# Side-chain replacements in a minibinder directed at YtxJ

The target was the bacillithiol system redox-active protein YtxJ from Flavobacteriaceae, possibly represented by a single domain. The site under study combined loops and helices bearing aromatic and charged side chains.

Target sequence: MGLWDKLLGKEHETGREPDKPVFWKPLTERTQLDEIEAASYQQTQVIFKHSVSCGISSMAKRRFEKTAGDLADQIRFHLLVIQHHRDLSNEIATRFQVWHESPQLLVLKDGKVVTHASHWQIEGVALDTYQ

Starting minibinder, 94 residues: NRQAKVIRNMRIILAQLRRIERKYKATTDPKAKLGSIIDGADQAEYLLDVALKNKVNRKLFRKSMKVIERLSKFAKKSKKFQKLYRLVKKEYNQ

A model of the two together, with the target as the first chain:
């Protein structure tokens, strides 16, 4: 992945308005985990652990975004970039007792991870059933 | 303190690497094996980066390198991992 190839072969494609969904809240701070856990008693919280060095992660994130946006009023979505916040990524694993995998989706309700999926399995999570 | 946090962090990474190795060995499904390779490369790169930046004690370093050497077969396609591995190994006088 690099700036180079995006510019040369994708001037038209990558220059398009990115469909960066506004529903992603960046997860970058440890204190946000406390907030997410507390908020999960009122509203379902989702953490997506994204790897910027993994094509599988990019594909999984894109496919997830196609259906997740419809639920943005009911579910709060948090995006962690693993390479930028590795210690926080591992803290999620110890706090919620779910082994770290990359990419990984975690769905939280009532202070607990009620489901998680990794790699190609992320696509199969029926997110609408966790509202 | 800072050194205690580094040791705790490396122990967590090592535990995850051991689990990843067990998952890799326990399945014959090609996609599951590939998932374990991805997870292993990710956590091995993290462990090496921590070790390089913090110059951890020799016992913890040697333990870490033993695990990484076992995992190197499925992380060998990562140019970043191979570069970090060589640097850490040289720095710690392997």

The starting design met the site through two helices. Helix 1 lay against target Trp99 and Glu101, while helix 2 ran from target Trp120 and His119, past the loop from His100 to Ser102, to Arg86. All structures and outcomes described here were computed, and none was measured in an assay. Each trial made replacements in the current lead, initially the starting design, and was compared with it.

## Trial 1: Asp39Tyr

Asp39Tyr, in helix 2, was predicted to destabilize the complex severely. Although it lay against the like-charged target Glu101, the aspartate had hydrogen-bonded to target His119 and the backbone of Ser102. The variant could not be placed reliably, perhaps because a bulky ring could not reproduce those short-range bonds.

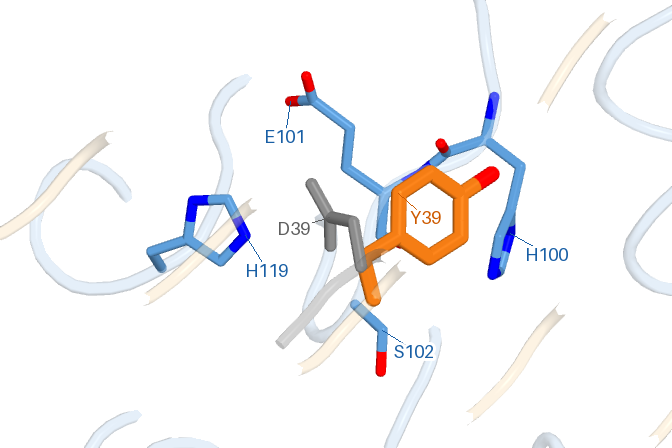
Asp39Tyr overlaid on the earlier pose near target His100, Glu101, Ser102 and His119, with the old side chain gray, the new one orange and target residues blue. In every panel, a dashed line is a polar contact in that particular model; only those that persist from model to model count as bonds in the text.

## Trial 2: Gly35Ser

Gly35Ser, in helix 2, left predicted binding essentially unchanged. The glycine's backbone hydrogen bond to target His119 gave way to serine packing on the same residue, and binder Tyr46 gained contact with target Asn90. These changes may have offset one another, and Gly35 was kept.

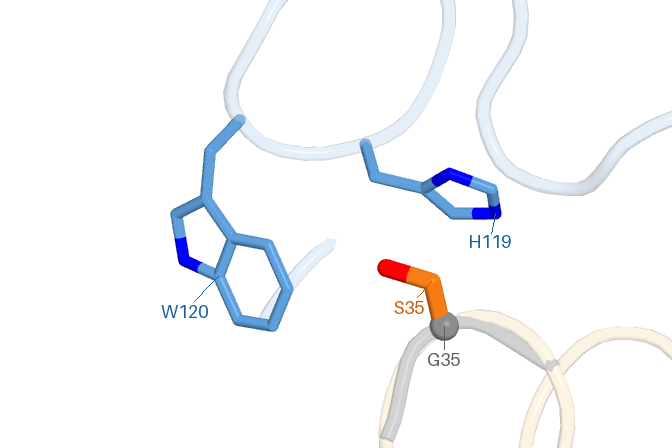
Gly35Ser near target His119 and Trp120, with the old binder overlaid on the new pose.

## Trial 3: Arg19Val/Leu34Trp

Arg19Val/Leu34Trp was disfavored by the calculation. In helix 1, valine still rested on target Trp99 but could not form the arginine's salt bridge with Glu101. In helix 2, tryptophan contacted target Ile56, whereas leucine had contacted Trp120. The lost charge pair was a plausible cost, but the two effects could not be separated.

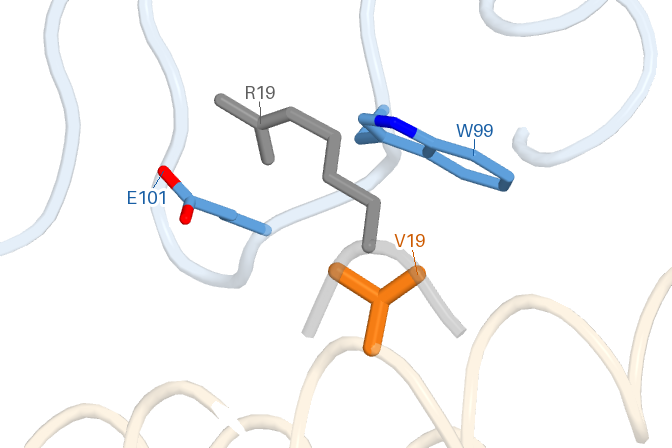
Arg19Val beside target Trp99 and Glu101.

## Trial 4: Gln16Asn

With Gln16Asn, in helix 1, predicted binding was much stronger. Asparagine retained the contact with target Trp99 and added a hydrogen bond to the backbone of His100. Binder Asn9 also formed a hydrogen bond to target Asn90, against which binder Tyr46 now packed. The shorter amide probably suited the distance to the target loop, and this variant became the current lead.

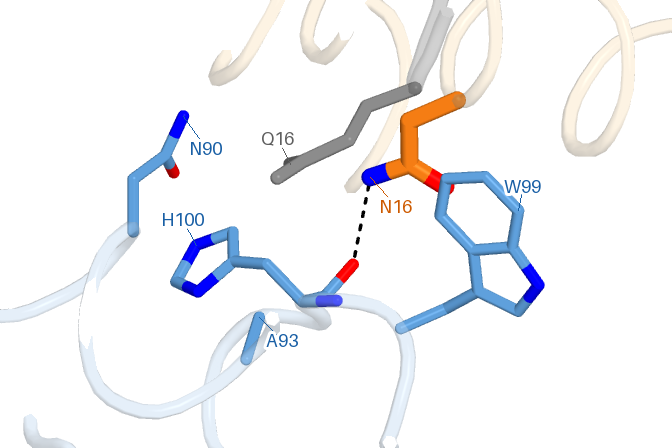
Gln16Asn among target Asn90, Ala93, Trp99 and His100.

## Trial 5: Asp42Trp

Asp42Trp, in helix 2, was computed to be highly unfavorable. The aspartate had formed a salt bridge with target Arg86, hydrogen-bonded to His100 and rested against Ser102. No dependable arrangement emerged for the variant, consistent with a large neutral ring being ill-suited to these polar partners.

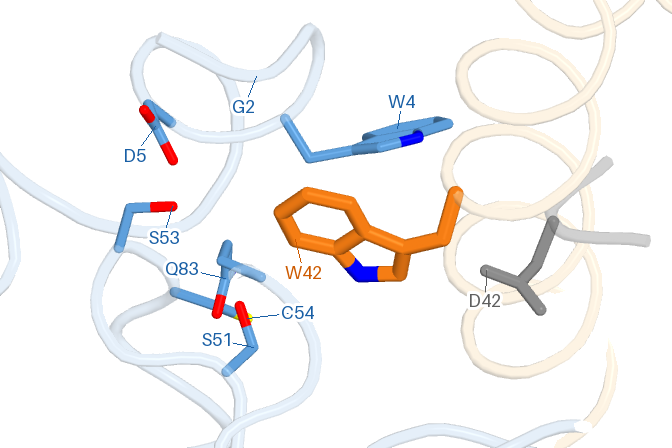
Asp42Trp shown with target Gly2, Trp4, Asp5, Ser51, Ser53, Cys54 and Gln83.

## Trial 6: Asn16Tyr/Tyr46Thr

Asn16Tyr/Tyr46Thr was predicted to diminish binding sharply. Tyr16 lay on target Trp99 and His100 without the asparagine's backbone hydrogen bond. In helix 2, Thr46 hydrogen-bonded to target Arg86 but lacked the tyrosine's contacts with Asp87 and Asn90. The binder shifted, losing its contacts with target Thr94 and Cys54 as well. Either replacement could have been responsible.

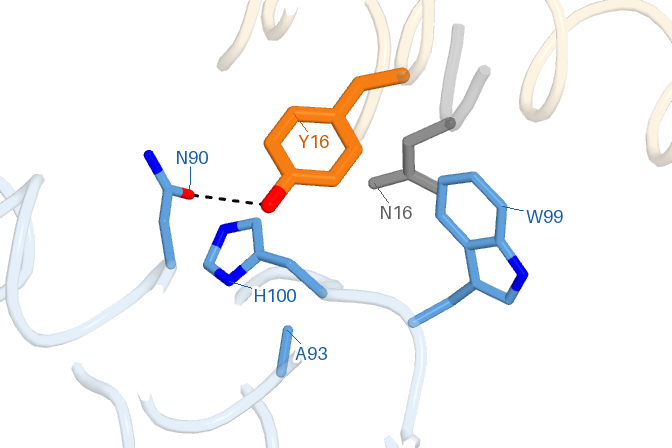
Asn16Tyr among target Asn90, Ala93, Trp99 and His100.

## Trial 7: Asp39His

The calculation strongly disfavored Asp39His. As with tyrosine, the binder's position on the target became uncertain. Histidine can form hydrogen bonds, but its ring presumably could not meet target His119 and the Ser102 backbone as the compact carboxylate had.

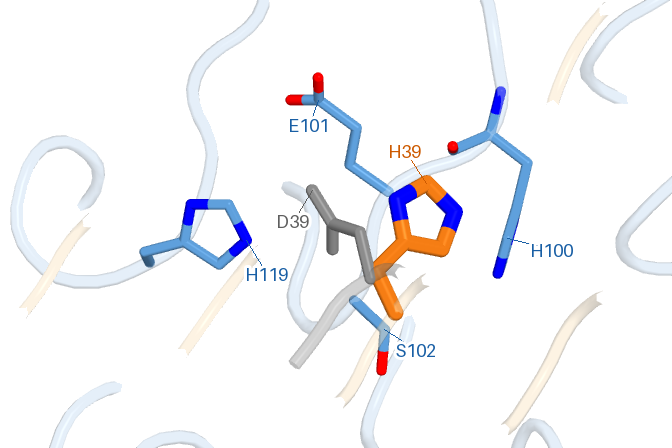
Asp39His overlaid on the earlier pose near target His100, Glu101, Ser102 and His119.

## Trial 8: Lys33Arg

Lys33Arg, in helix 2, was computed to be roughly neutral. Neither side chain engaged the target consistently, and the positive charge was conserved. The current lead retained Lys33.

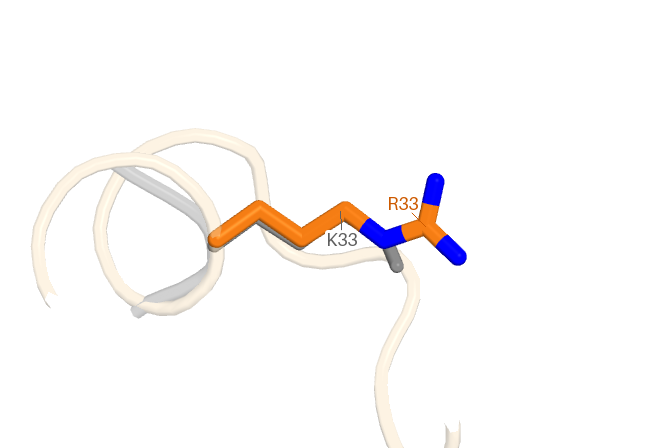
Lys33Arg, with no target residue close enough to be drawn.

## Trial 9: Arg19Ile

Predicted binding was far weaker with Arg19Ile. Isoleucine preserved packing on target Trp99 but gave up the salt bridge to Glu101. The binder also moved, and its residues Asn9, Ile12 and Ala15 parted from target Asn90, Thr94 and Trp99, respectively. Together with the earlier valine variant, this suggested that hydrophobic contact could not substitute for the arginine's charge and reach.

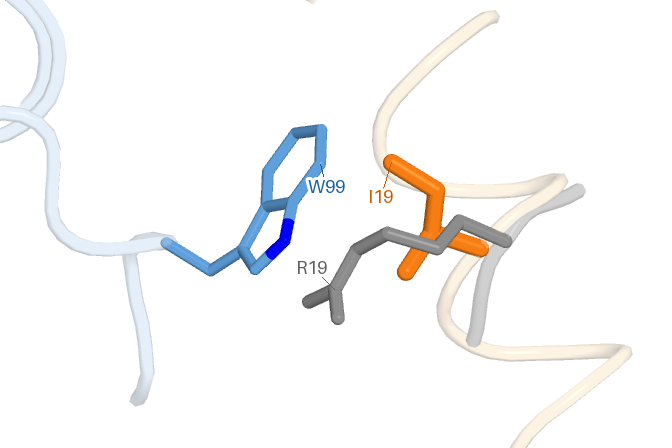
Arg19Ile beside target Trp99, with the old binder overlaid on the new pose.

## Trial 10: Asp39Glu

Asp39Glu was predicted to destabilize the complex greatly. The charge was preserved, yet no well-defined binding mode was found. The extra methylene may have carried the carboxylate beyond its partners, target Ser102 and His119, or toward Glu101. Since tyrosine and histidine were also larger than aspartate, a tight size limit would account for all three results.

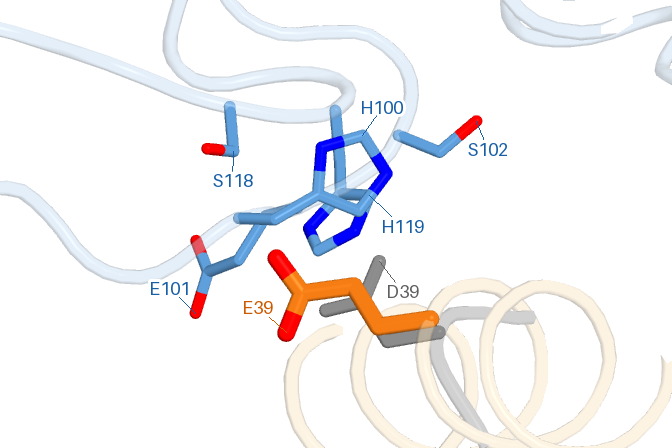
Asp39Glu overlaid on the earlier pose near target His100, Glu101, Ser102, Ser118 and His119.

## Trial 11: Arg19Leu/Asp42Pro

Arg19Leu/Asp42Pro was heavily disfavored by the calculation. The pair removed the charges that had bridged to target Glu101 and Arg86, and the resulting model was too uncertain to assign contacts. Proline may also have distorted helix 2, since it cannot donate a backbone hydrogen bond. The individual contributions remained unresolved.

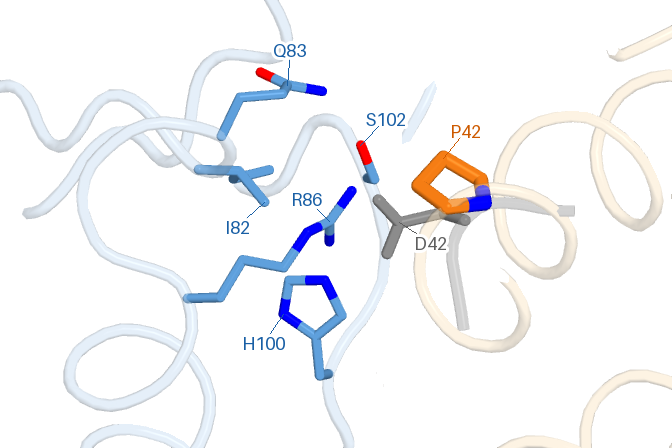
Asp42Pro overlaid on the earlier pose near target Ile82, Gln83, Arg86, His100 and Ser102.

## Trial 12: Lys23Gln/Asp42Ala

Lys23Gln/Asp42Ala was predicted to diminish binding greatly. Lys23, in helix 1, had paired with target Glu101, and Asp42 with target Arg86. With both neutralized, the binder could not be positioned with confidence. Alanine is small and helix-compatible, so lost polar interactions were a likelier cause than crowding, although neither replacement was tested alone.

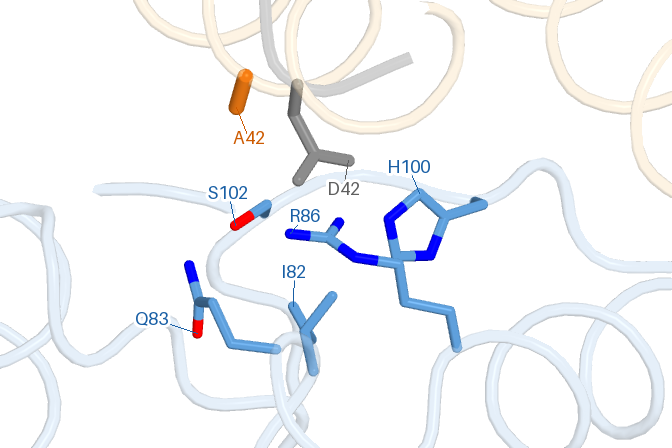
Asp42Ala among target Ile82, Gln83, Arg86, His100 and Ser102.

## Trial 13: Ala51Val/Lys77Gly

Ala51Val/Lys77Gly was predicted to boost binding. Neither position 51, in helix 2, nor position 77, in a loop, contacted the target persistently before or after, so the contacts did not explain the gain. An effect on the binder's own packing or loop geometry was possible. Both replacements were carried forward in the current lead.

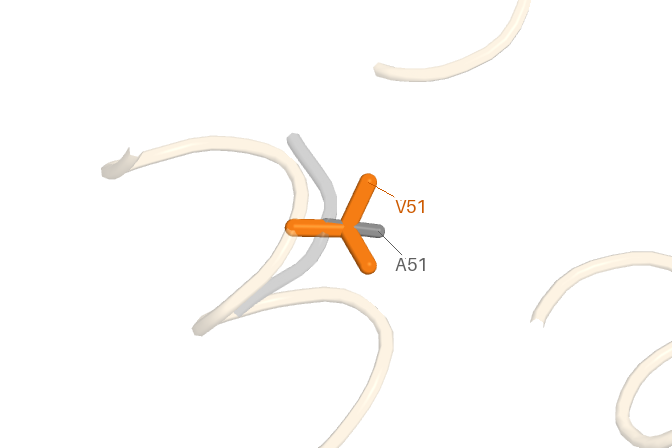
Ala51Val, with no target residue close enough to be drawn.

## Trial 14: Asp42Tyr

Asp42Tyr was computed to be unfavorable. Tyrosine packed against target Ile82, Arg86 and His100 and hydrogen-bonded to the Ile82 backbone, but the salt bridge to Arg86 and the hydrogen bond to His100 were gone. Binder Gly35 and Gln43 lost contact with target His119 and His100, respectively, and binder Lys80 approached the like-charged target Arg86. The added packing apparently did not compensate for the carboxylate, which every variant at this position had lacked.

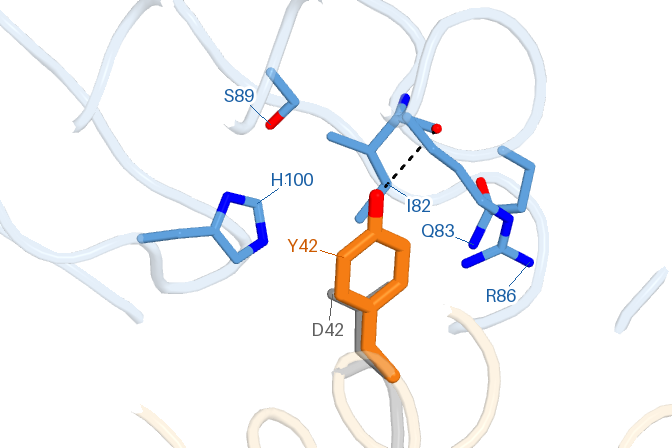
Asp42Tyr near target Ile82, Gln83, Arg86, Ser89 and His100, with the old binder overlaid on the new pose.

## Trial 15: Lys5Gln

Lys5Gln, in helix 1, made no appreciable difference to predicted binding. The lysine had been near the like-charged target Arg30, whereas glutamine found no regular partner. Any repulsion was probably weak, and Lys5 was kept.

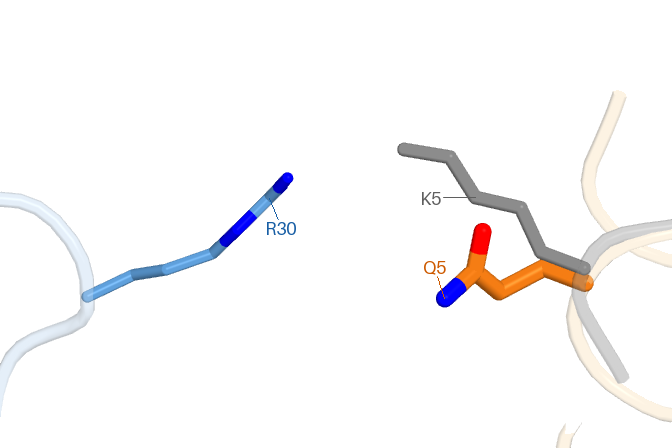
Lys5Gln shown with target Arg30.

## Trial 16: Ile12Met

Predicted binding was about the same with Ile12Met, in helix 1. Isoleucine had packed against target Thr94, while the more flexible methionine only grazed Asn90, Thr94 and Trp99. The position seemed to tolerate either hydrophobic shape, and the current lead was unchanged.

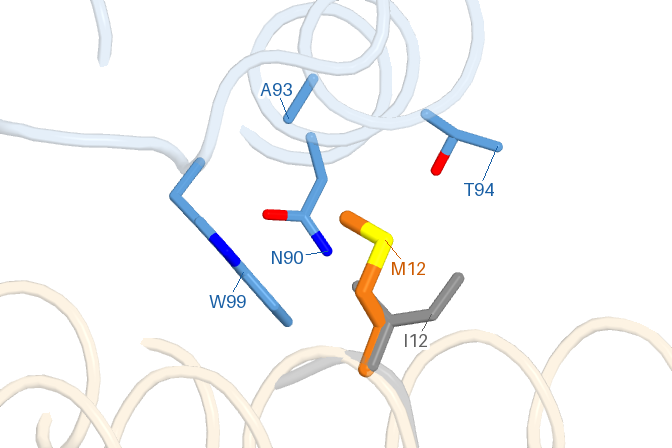
Ile12Met among target Asn90, Ala93, Thr94 and Trp99.

## Trial 17: Ala32Glu

Ala32Glu, in helix 2, was neither favored nor disfavored by the calculation. Alanine had only brushed target Trp120, and glutamate made no lasting contact. The added charge probably remained in solvent, and it was not carried forward.

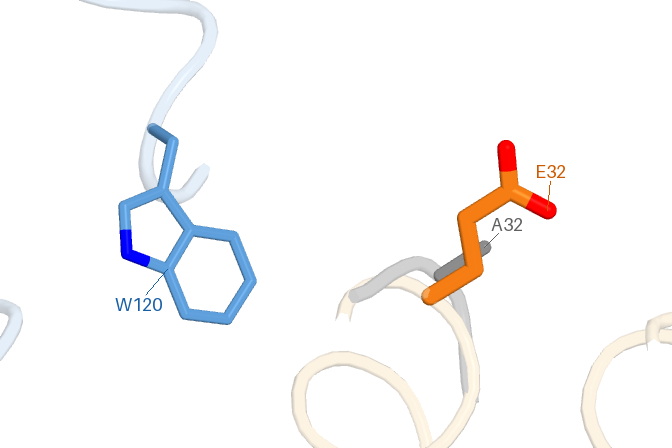
Ala32Glu shown with target Trp120.

## Trial 18: Asn9Val

Asn9Val, in helix 1, was predicted to stabilize the complex. Valine gave up the hydrogen bond to target Asn90 and made only marginal contact with Asp87, but the binder settled into a different position. Binder Lys5 formed a salt bridge with target Asp87, binder Ile12 moved from target Thr94 to Asn90, and binder Ile38 gained packing on target Trp120. Binder Asn16 lost its contacts with target Trp99 and His100. The benefit therefore seemed to arise from the repositioning more than from valine's own contact, and the replacement was retained.

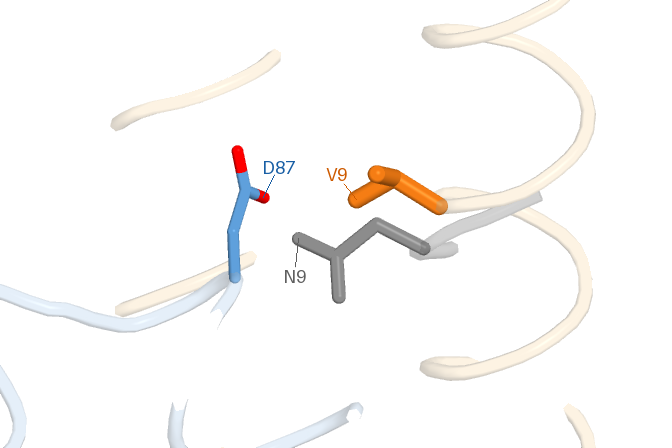
Asn9Val beside target Asp87, with the old binder overlaid on the new pose.

## Final design and interface preferences

The best design overall carried Asn9Val/Gln16Asn/Ala51Val/Lys77Gly. Its predicted binding was far stronger than that of the starting design, and its interface was modelled with confidence.

Final sequence: NRQAKVIRVMRIILANLRRIERKYKATTDPKAKLGSIIDGADQAEYLLDVVLKNKVNRKLFRKSMKVIERLSKFAKGSKKFQKLYRLVKKEYNQ

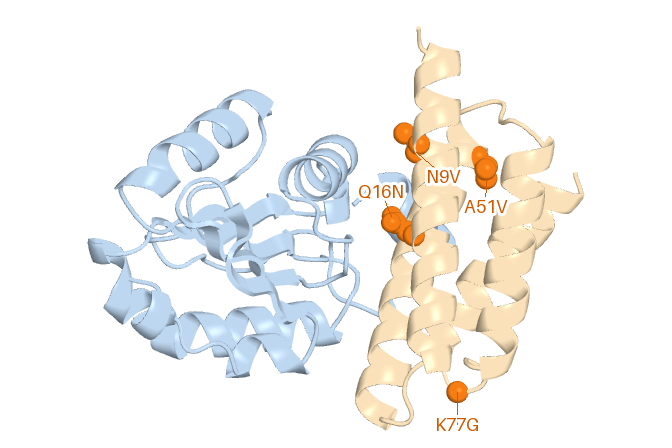
The final complex, with the target pale blue, the binder pale orange and side chains that differ from the start shown as orange spheres.

The predictions favored a core of precisely placed charged residues. Binder position 39 called for a short aspartate to reach target Ser102 and His119, position 42 for aspartate facing target Arg86 and His100, and position 19 for arginine spanning target Trp99 and Glu101. Binder Lys23 and Lys5 supplied further salt bridges to target Glu101 and Asp87, although their individual value was not established.

Around this core, binder Leu34 and Ile38 covered target Trp120, and binder Tyr46 met target Arg86 and Asn90. The final model also placed binder Leu48, Leu52 and Leu84 against a hydrophobic patch of target Leu3, Trp4 and Leu8. Nearby, binder Glu45 engaged target Ser53, Gln83 and Arg86, and binder Lys80 hydrogen-bonded to target Ser53. No trial isolated these residues.

In helix 1, the calculations preferred asparagine to glutamine at position 16 and valine to asparagine at position 9, possibly through their influence on how the helix sat, since neither held a firm contact in the final model. Positions 5, 12, 32, 33 and 35 tolerated the alternatives tried. The predictions argued against enlarging Asp39, even with its charge intact, and against trading the charge of Arg19 or Asp42 for aliphatic or aromatic packing.